The target is a PaREP1 domain-containing protein from the TACK group.

Target sequence: MEGRVDIYLSDAEEFLNEAIEEFNNGVKSGDQLKIRDAAEKAWNAVVQATNALIFAFMKKVPASHWERRRLLRELELANQVIAQLGFRDRYSARERNFHELVFYEGIVDINDIKVELDKVRRYINDVKNVIQVISH

Starting binder sequence: MTREEKIQLFKDLEKAGMAVYKATQGLHAEFAGDEELEKPLLRAYNRAKATQKFGFKQAMKLLQ

Predicted structure:
Amino acid sequence: MEGRVDIYLSDAEEFLNEAIEEFNNGVKSGDQLKIRDAAEKAWNAVVQATNALIFAFMKKVPASHWERRRLLRELELANQVIAQLGFRDRYSARERNFHELVFYEGIVDINDIKVELDKVRRYINDVKNVIQVISH
Amino acid sequence: MTREEKIQLFKDLEKAGMAVYKATQGLHAEFAGDEELEKPLLRAYNRAKATQKFGFKQAMKLLQ
């Protein structure tokens, strides 16, 4: 049912809101573990937004980050609007910058993380707009 | 219980919800379209997210 797209998008929004709240609390309290946890939530937001995009256009549920990247490539090859928005490169960059660098490596640069969180917001908004306008 | 202990219990609840969420994500992908399992797995997925969200929100509420 179309409800699954709504579920994935709702989860993405909730994870991002949690990430922003937890990040702000971590910065204020000087708690780097909260900042790293916030980064993982921001990454989960991207993952769920990507699941929504893939399901809306392909009716597939990817099981791995590799499969999500592969399916994003397929979507970009099939749809020029999706290709112009560059979701696959943006997904890979968020994986590197949140999941790998902040969460696993513990490399915390507060100003960089603020910029990266804004990129997640834009990613989710672009996914929502594409689904609303050209998905059936 | 102290305020800090209550916060930690809600964070533990959030972690438990997240663990179930991740587990059902793999099963949800494997059994997508399965007439018997798809809806129960989607329900489990949704309940896990609600548990994760509840734990997170209560912990943050206590932190102010």
């Amino acid at each position: 049912m179309e409800g699954r797209v709504d579920i994935y998008l709702s989860d993405a929004e909730e994870f991002l809101n949690e990430a922003i709240e937890e990040f702000n609390n971590g910065v204020k309290s000087g708690d780097q573990l909260k900042i790293r946890d916030a980064a993982e939530k921001a990454w989960n937001a991207v993952v769920q937004a990507t699941n929504a995009l893939i399901f809306a256009f392909m009716k597939k549920v990817p099981a791995s980050h590799w499969e999500r990247r592969r399916l994003l490539r397929e979507l970009e090859l099939a749809n020029q609007v999706i290709a112009q928005l560059g979701f696959r490169d943006r997904y890979s960059a968020r994986e590197r910058n949140f999941h790998e660098l902040v969460f696993y490596e513990g490399i915390v640069d507060i100003n960089d993380i603020k910029v990266e969180l804004d990129k997640v917001r834009r990613y989710i908004n672009d996914v929502k707009n594409v689904i609303q306008v050209i998905s059936h | 219980m102290t305020r800090e202990e209550k916060i930690q219990l809600f964070k533990d609840l959030e972690k438990a919800g997240m663990a179930v969420y991740k587990a059902t994500q793999g099963l949800h992908a494997e059994f997508a379209g399965d007439e018997e399992l798809e809806k129960p797995l989607l329900r489990a997925y949704n309940r896990a997210k609600a548990t994760q969200k509840f734990g997170f929100k209560q912990a943050m509420k206590l932190l102010q």

All structures and outcomes described here are computed predictions, untested by experiment.

The first variant carried K49E in the binder's second helix. The lysine had lain against target D11 and F15 and formed salt bridges with target E14 and E18. Predicted binding was judged far worse than that of the starting design, which remained the parent sequence. No reliable complex emerged, probably because the new carboxylate would face a cluster of target acids.

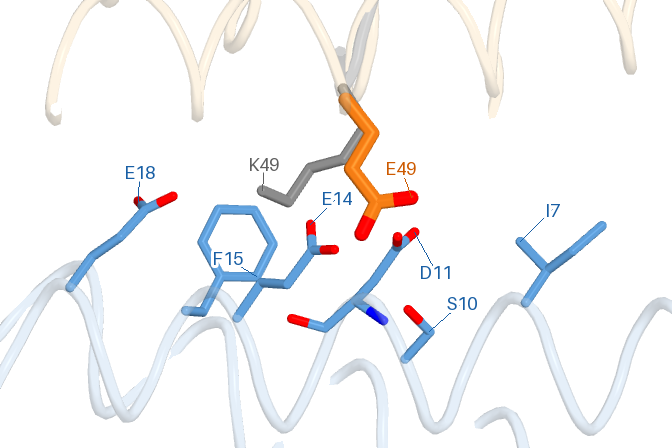
K49E overlaid on the parent pose near target D11, E14, F15 and E18, with the old side chain gray, the new one orange and target residues blue. These views use one predicted model apiece and draw its polar contacts as dashes; only those that persist from model to model count as bonds in the text.

K49N, Q52I and F56N were combined along the same helix. Beyond the lysine's contacts, binder Q52 had hydrogen-bonded to target E18, and binder F56 had rested on target E18, E21, E22 and K41. With the parent sequence as the baseline, the substitutions sharply lowered predicted affinity. The binder could not be placed with confidence. Charge, hydrogen bonding and aromatic surface had been removed together, so their separate costs were unknown.

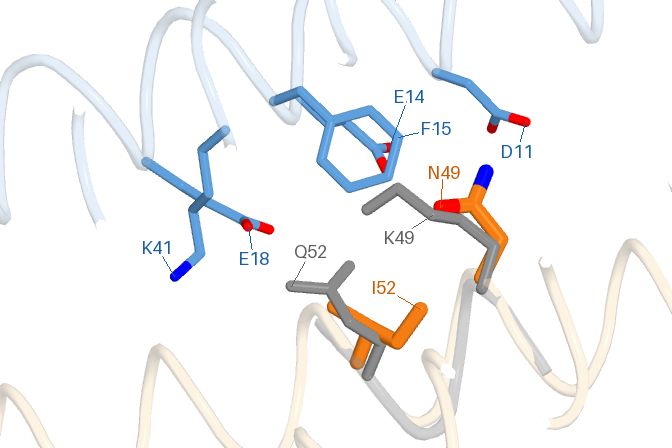
K49N and Q52I overlaid on the parent pose near target D11, E14, F15, E18 and K41.

H28E replaced a first-helix histidine that had leaned against target R4. When binding was modelled, the result was a large loss relative to the parent sequence. Although glutamate can pair with arginine, no dependable binding mode was found, and the contacts left the loss unexplained.

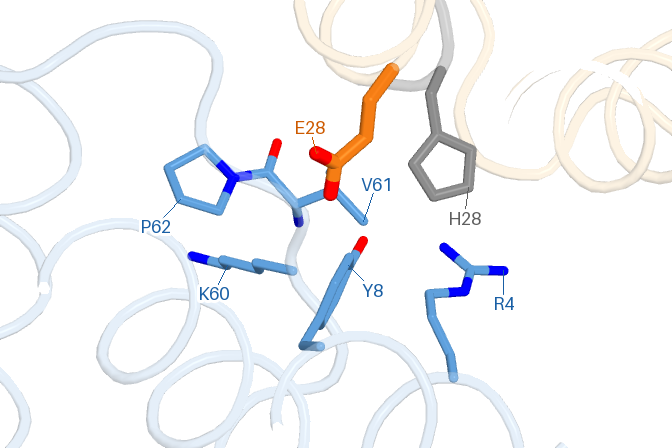
H28E overlaid on the parent pose near target R4, Y8 and V61.

Y21K altered a first-helix tyrosine that had hydrogen-bonded to target D11 and Q48 while packing against both and against target F15. Incorporating it greatly reduced predicted affinity and left the binder's position uncertain. Lysine could in principle pair with the aspartate, but it probably could not replace a rigid ring that both covers surface and positions a hydroxyl.

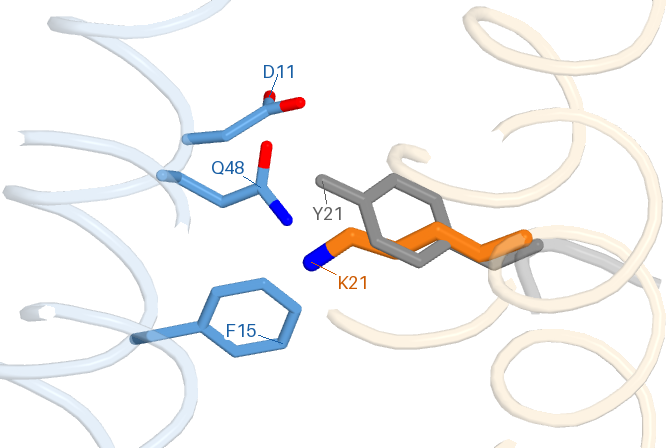
Y21K overlaid on the parent pose near target D11, F15 and Q48.

M18Q, F56W and L63R were introduced together. Binder M18 had packed against target F15, binder F56 had covered the patch around target E21, and binder L63 had only grazed target N25 and K34. In this variant, the modelled interaction was strongly disfavoured relative to the parent sequence, with no credible docking. A polar amide beside the target's phenyl ring or an oversized indole might have been responsible, but neither was tried alone.

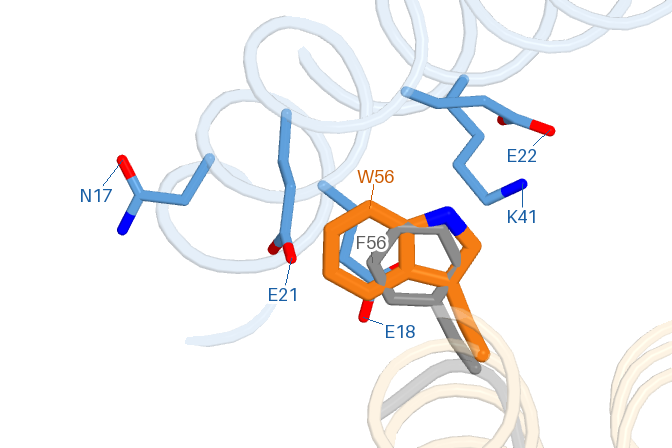
F56W overlaid on the parent pose near target E18, E21, E22 and K41.

K11R exchanged a first-helix lysine that had formed a salt bridge with target E22. Set against the parent sequence, its predicted binding was judged better. The arginine kept that bridge and added another to target D37, although it also approached the positive target K41. Its broad guanidinium group apparently spanned the two acids well enough to outweigh the repulsion. K11R became part of the parent sequence.

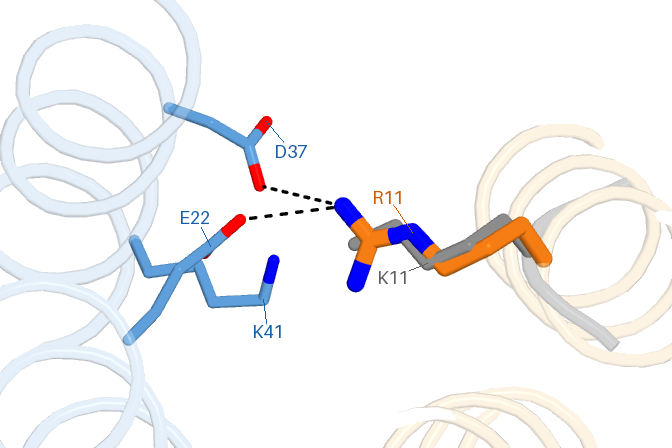
K11R with target E22, D37 and K41.

Q25E changed a first-helix glutamine in marginal contact with target V47, Q48, N51 and R68. Taking the parent sequence as the baseline, it lowered computed affinity. The glutamate did form a salt bridge with target R68, but one ion pair may not have repaid the cost of drawing a carboxylate partly out of water.

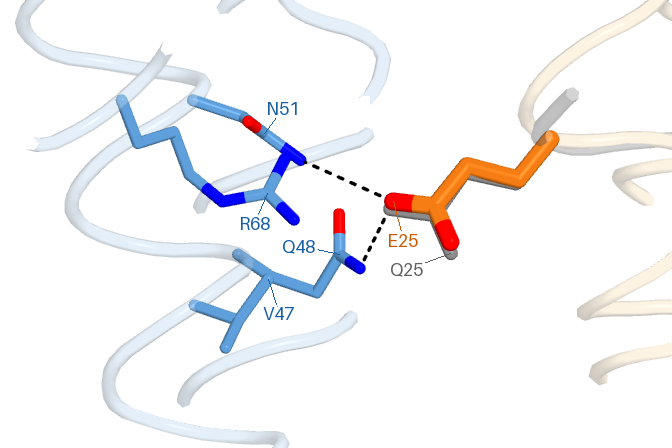
Q25E with target V47, Q48, N51 and R68.

Another variant joined E14Y, Y21T and E38D. Binder E14 had paired with target K41 while lying near the acidic target E18 and D37. Binder Y21 had linked target D11 and Q48, and binder E38, in the second helix, had paired with target R4. The result for predicted binding was a heavy loss relative to the parent sequence, and no clear pose was obtained. Removal of the ring at binder position 21 was a plausible cause, given Y21K, though the other changes could have contributed.

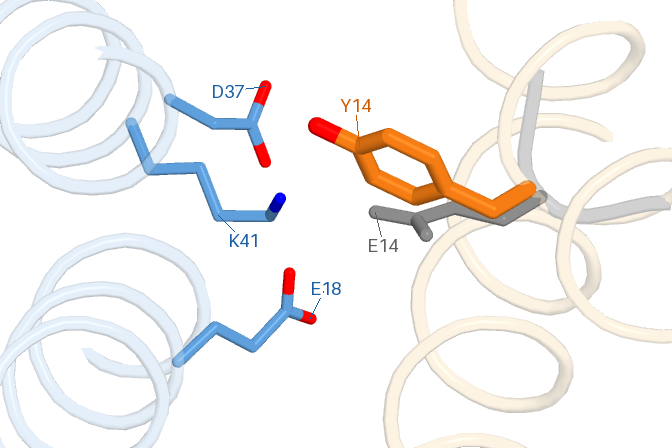
E14Y overlaid on the parent pose near target E18, D37 and K41.

Q25W, H28Y and Q52Y each introduced a larger, aromatic side chain. In the parent sequence, Q25 had skimmed the surface near target Q48, H28 had touched target R4 and hydrogen-bonded to target Y8, and Q52 had bonded to target E18. Incorporating the three markedly reduced expected affinity. The complex was poorly defined, perhaps because the added bulk kept the helices from seating.

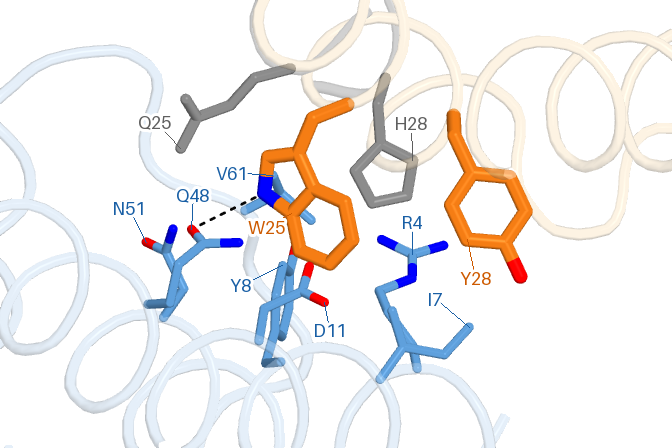
Q25W and H28Y with target R4, Y8, Q48, N51 and V61.

E14R, Y21L and F56A replaced, respectively, the acid paired with target K41, the tyrosine bonded to target D11 and Q48, and the ring lying across target E18, E21 and E22. Interaction was predicted to be strongly disfavoured compared with the parent sequence. No trustworthy arrangement was found. The loss of two aromatic contacts was a likely burden, but it could not be separated from the charge reversal.

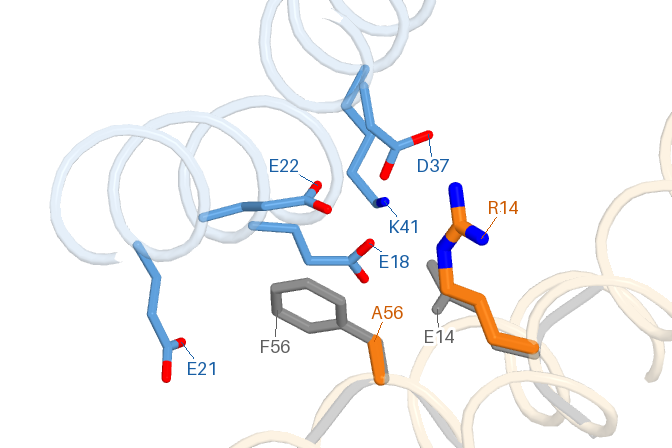
F56A and E14R overlaid on the parent pose near target E18, E21, E22, D37 and K41.

A32Y enlarged an alanine in the loop between the binder's helices, where it had just brushed target R4 and V61. Compared with the parent sequence, its modelled binding was judged far worse. The prediction did not settle on a pose, so there were no contacts to explain the result.

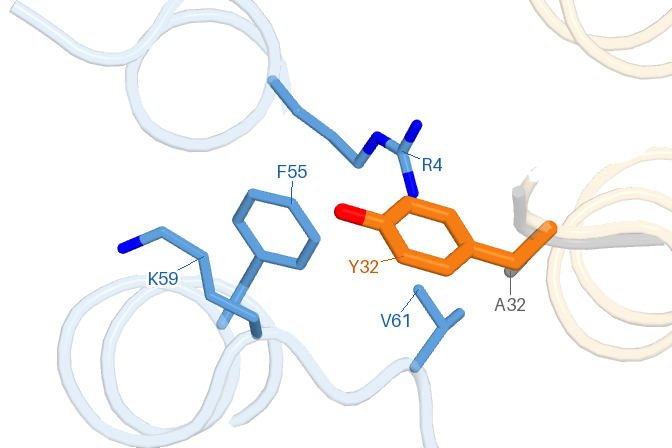
A32Y overlaid on the parent pose near target R4, F55, K59 and V61.

Y45R replaced a second-helix tyrosine that had packed against target Y8 and hydrogen-bonded to target Q48. From the baseline of the parent sequence, it lowered predicted affinity steeply, leaving no convincing complex. Arginine can donate hydrogen bonds, but its flexible, charged side chain was probably a poor substitute for ring-to-ring packing.

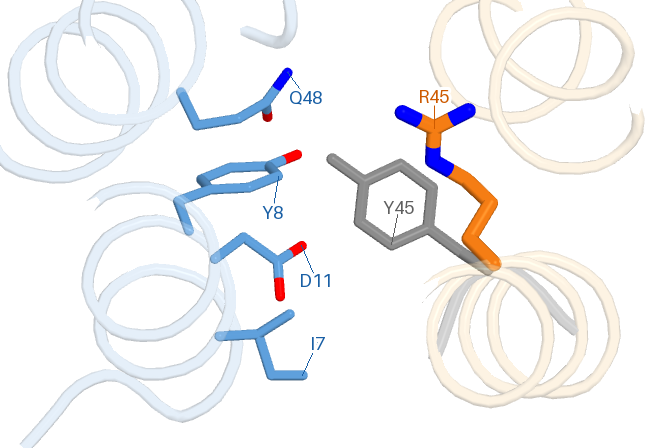
Y45R overlaid on the parent pose near target I7, Y8, D11 and Q48.

E38D was then made alone, shortening the acid that had paired with target R4. When binding was computed, the result was a gain over the parent sequence. Aspartate preserved the salt bridge, and binder L42 now packed against target R4 as well. The shorter side chain may have held the arginine where the leucine could reach it. E38D joined K11R in the parent sequence.

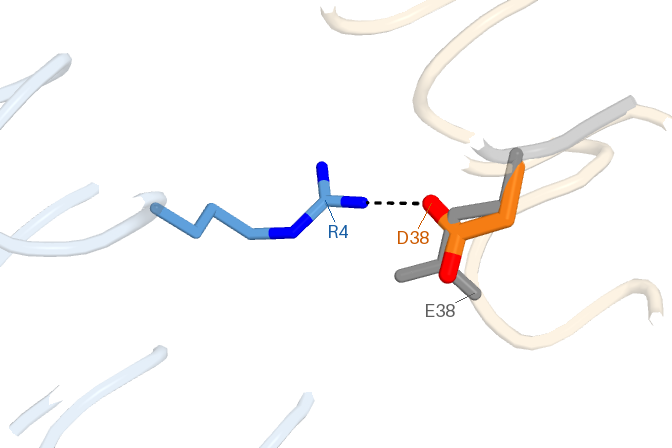
E38D with target R4.

L42D, Y45K and Q64H followed. Binder L42 had contacted target R4 and I7, binder Y45 had engaged target Y8 and Q48, and the binder's terminal Q64 had scarcely reached target E21. Incorporating these substitutions severely reduced predicted affinity. The binder adopted a different pose, in which positions 42 and 45 made no lasting contact and its H64 hydrogen-bonded to target D31 and lay against target K34. Charging two packing residues had probably undone the original fit.

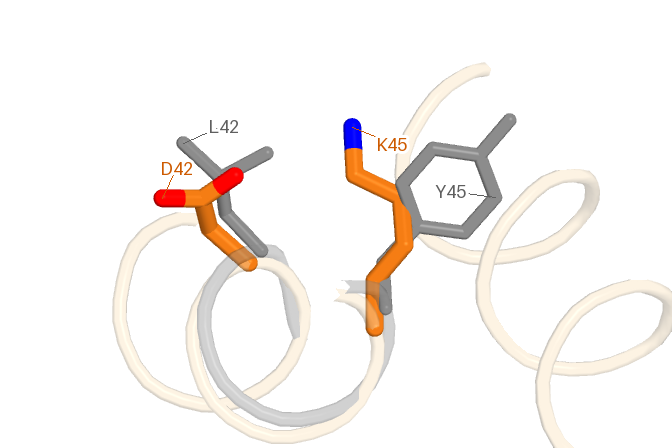
L42D and Y45K, with the parent binder overlaid on the variant's pose and no target residue near enough to draw.

A32Y was tried again in the parent sequence that now contained D38, where the alanine rested on target V61. In this variant, the predicted interaction was essentially unaffected, and the substitution was not retained. The tyrosine packed against target R4, F55 and V61 without evident net benefit. The contrast with its earlier result suggested that the loop's tolerance depended on the nearby binder residue 38.

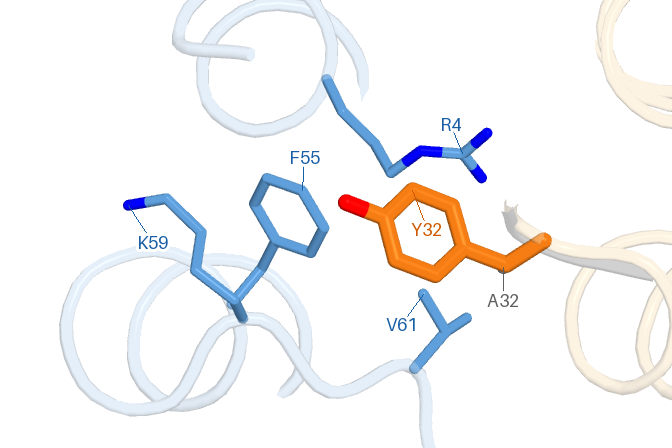
A32Y with target R4, F55, K59 and V61.

H28E, E36K and K49H were made together. Binder H28 had hydrogen-bonded to target Y8 and touched target V61, the binder's loop residue E36 had lacked a regular partner, and binder K49 had bridged target E14 and E18. Against the parent sequence, predicted binding was judged much worse. Binder E28 paired with target R4, and binder H49 hydrogen-bonded to target D11, but the lysine's salt bridges were gone. Binder Q25 and Y45 gained contacts, whereas binder Y21 and L42 lost their packing against target D11 and R4, respectively. The new interactions apparently did not make up for the old.

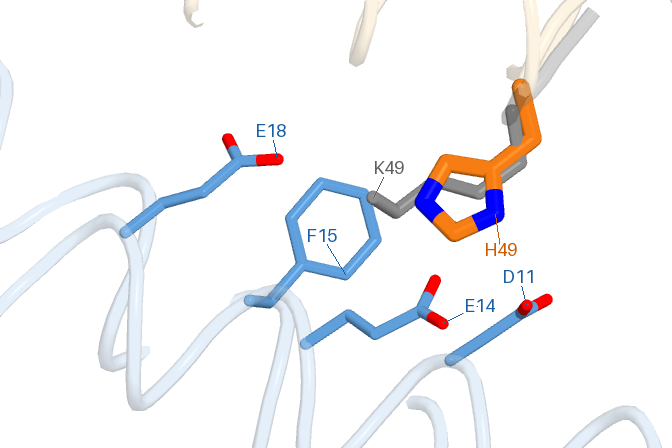
K49H with target D11, E14, F15 and E18.

H28M, K49R and L63E changed the same histidine and lysine, along with the leucine at the fringe of target N25 and K34. The combination kept predicted affinity near that of the parent sequence and was not adopted. Binder M28 packed against target Y8, binder R49 added a salt bridge to target D11, and binder E63 paired with target K34. Other gains included a bridge from binder K22 to target E40, but binder Y21 lost both its hydrogen bond and its packing with target D11. These changes may have roughly cancelled.

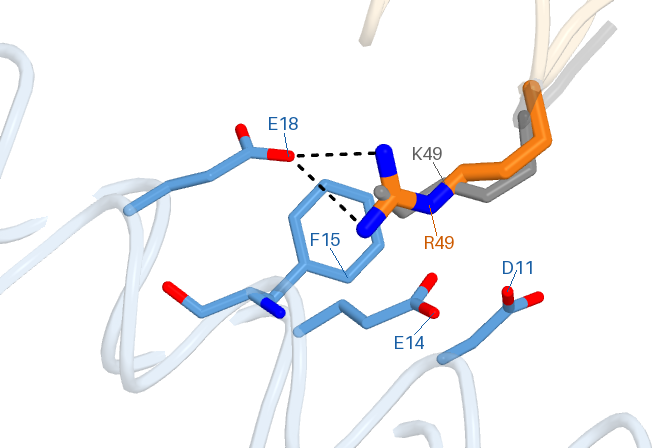
K49R, as part of the combined variant, with target D11, E14, F15 and E18.

K49R alone isolated the change at the lysine that lay over target D11 and F15 and bridged target E14 and E18. The result for modelled binding was a large loss relative to the parent sequence. Arginine again reached all three acids, and binder H28 gained a hydrogen bond to target R4. However, binder Y21 no longer packed against target D11, nor binder L42 against target R4. The larger cation may have disturbed the surrounding fit, a cost that H28M, L63E or both had presumably offset in the preceding variant.

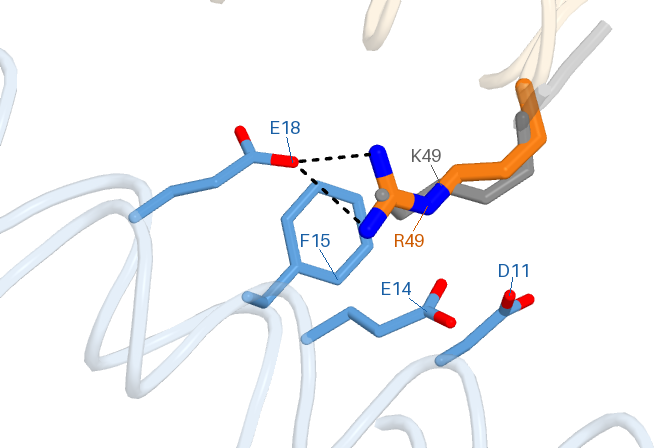
K49R alone with target D11, E14, F15 and E18.

T24V, A32Y and N46Q spanned the binder's first helix, loop and second helix. The threonine had made no consistent target contact, the alanine had touched target V61, and the asparagine had packed against target I7. Incorporating the three boosted predicted affinity over the parent sequence, and all were kept. Binder Y32 again covered target R4, F55 and V61, binder Q46 stayed on target I7, and binder V24 still had no steady partner. Since A32Y alone had been neutral in this background, the gain appeared to need at least one of the other substitutions. Glutamine's greater helix propensity may have helped, but the contacts did not reveal the cause.

This was the best design overall, carrying K11R, T24V, A32Y, E38D and N46Q. Its interface was modelled with confidence, and it was predicted to bind far better than the starting design.

Final binder sequence: MTREEKIQLFRDLEKAGMAVYKAVQGLHAEFYGDEELDKPLLRAYQRAKATQKFGFKQAMKLLQ

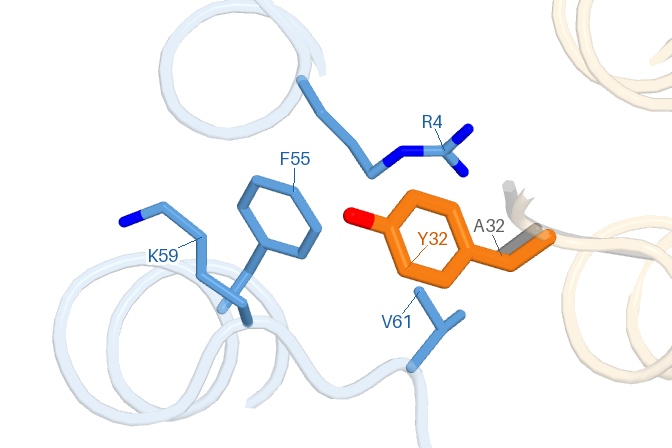
A32Y, as part of the combined variant, with target R4, F55, K59 and V61.



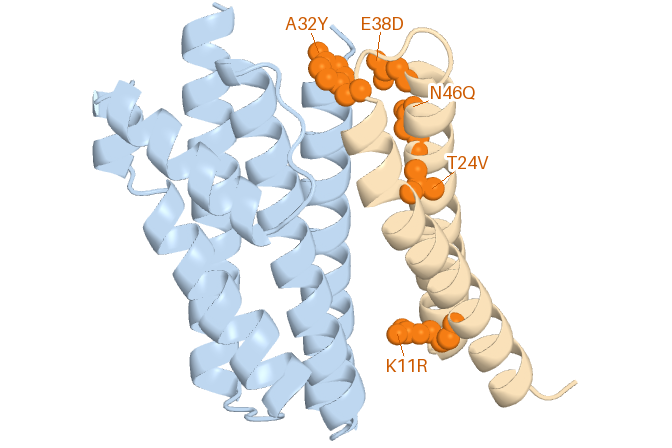
The final complex, with the target pale blue, the binder pale orange and the substituted side chains as orange spheres.

Taken together, the predictions favoured a binder that met the target's acidic surface with cations of the right size. These were arginine at binder position 11, reaching target E22 and D37, and lysine at 49, reaching target E14 and E18, supported by the unvaried binder K53. Target R4 was best met by aspartate at binder position 38, with leucine at 42 alongside. The favoured packing came from binder Y21 and Y45, which combined ring contacts with hydrogen bonds to target Q48, and from binder M18 and F56, although these two were changed only in combinations. Binder H28 and Q52 supplied hydrogen bonds to target Y8 and E18, and tyrosine at binder position 32 was accommodated once D38 was present.

The predictions argued against acids at binder positions 25, 28 and 49, arginine at 49 on its own, and replacement of the tyrosines at 21 and 45 by flexible cations. An added salt bridge was not enough to raise expected affinity, and the favoured variants were those that built on the existing contacts while leaving the aromatic packing in place.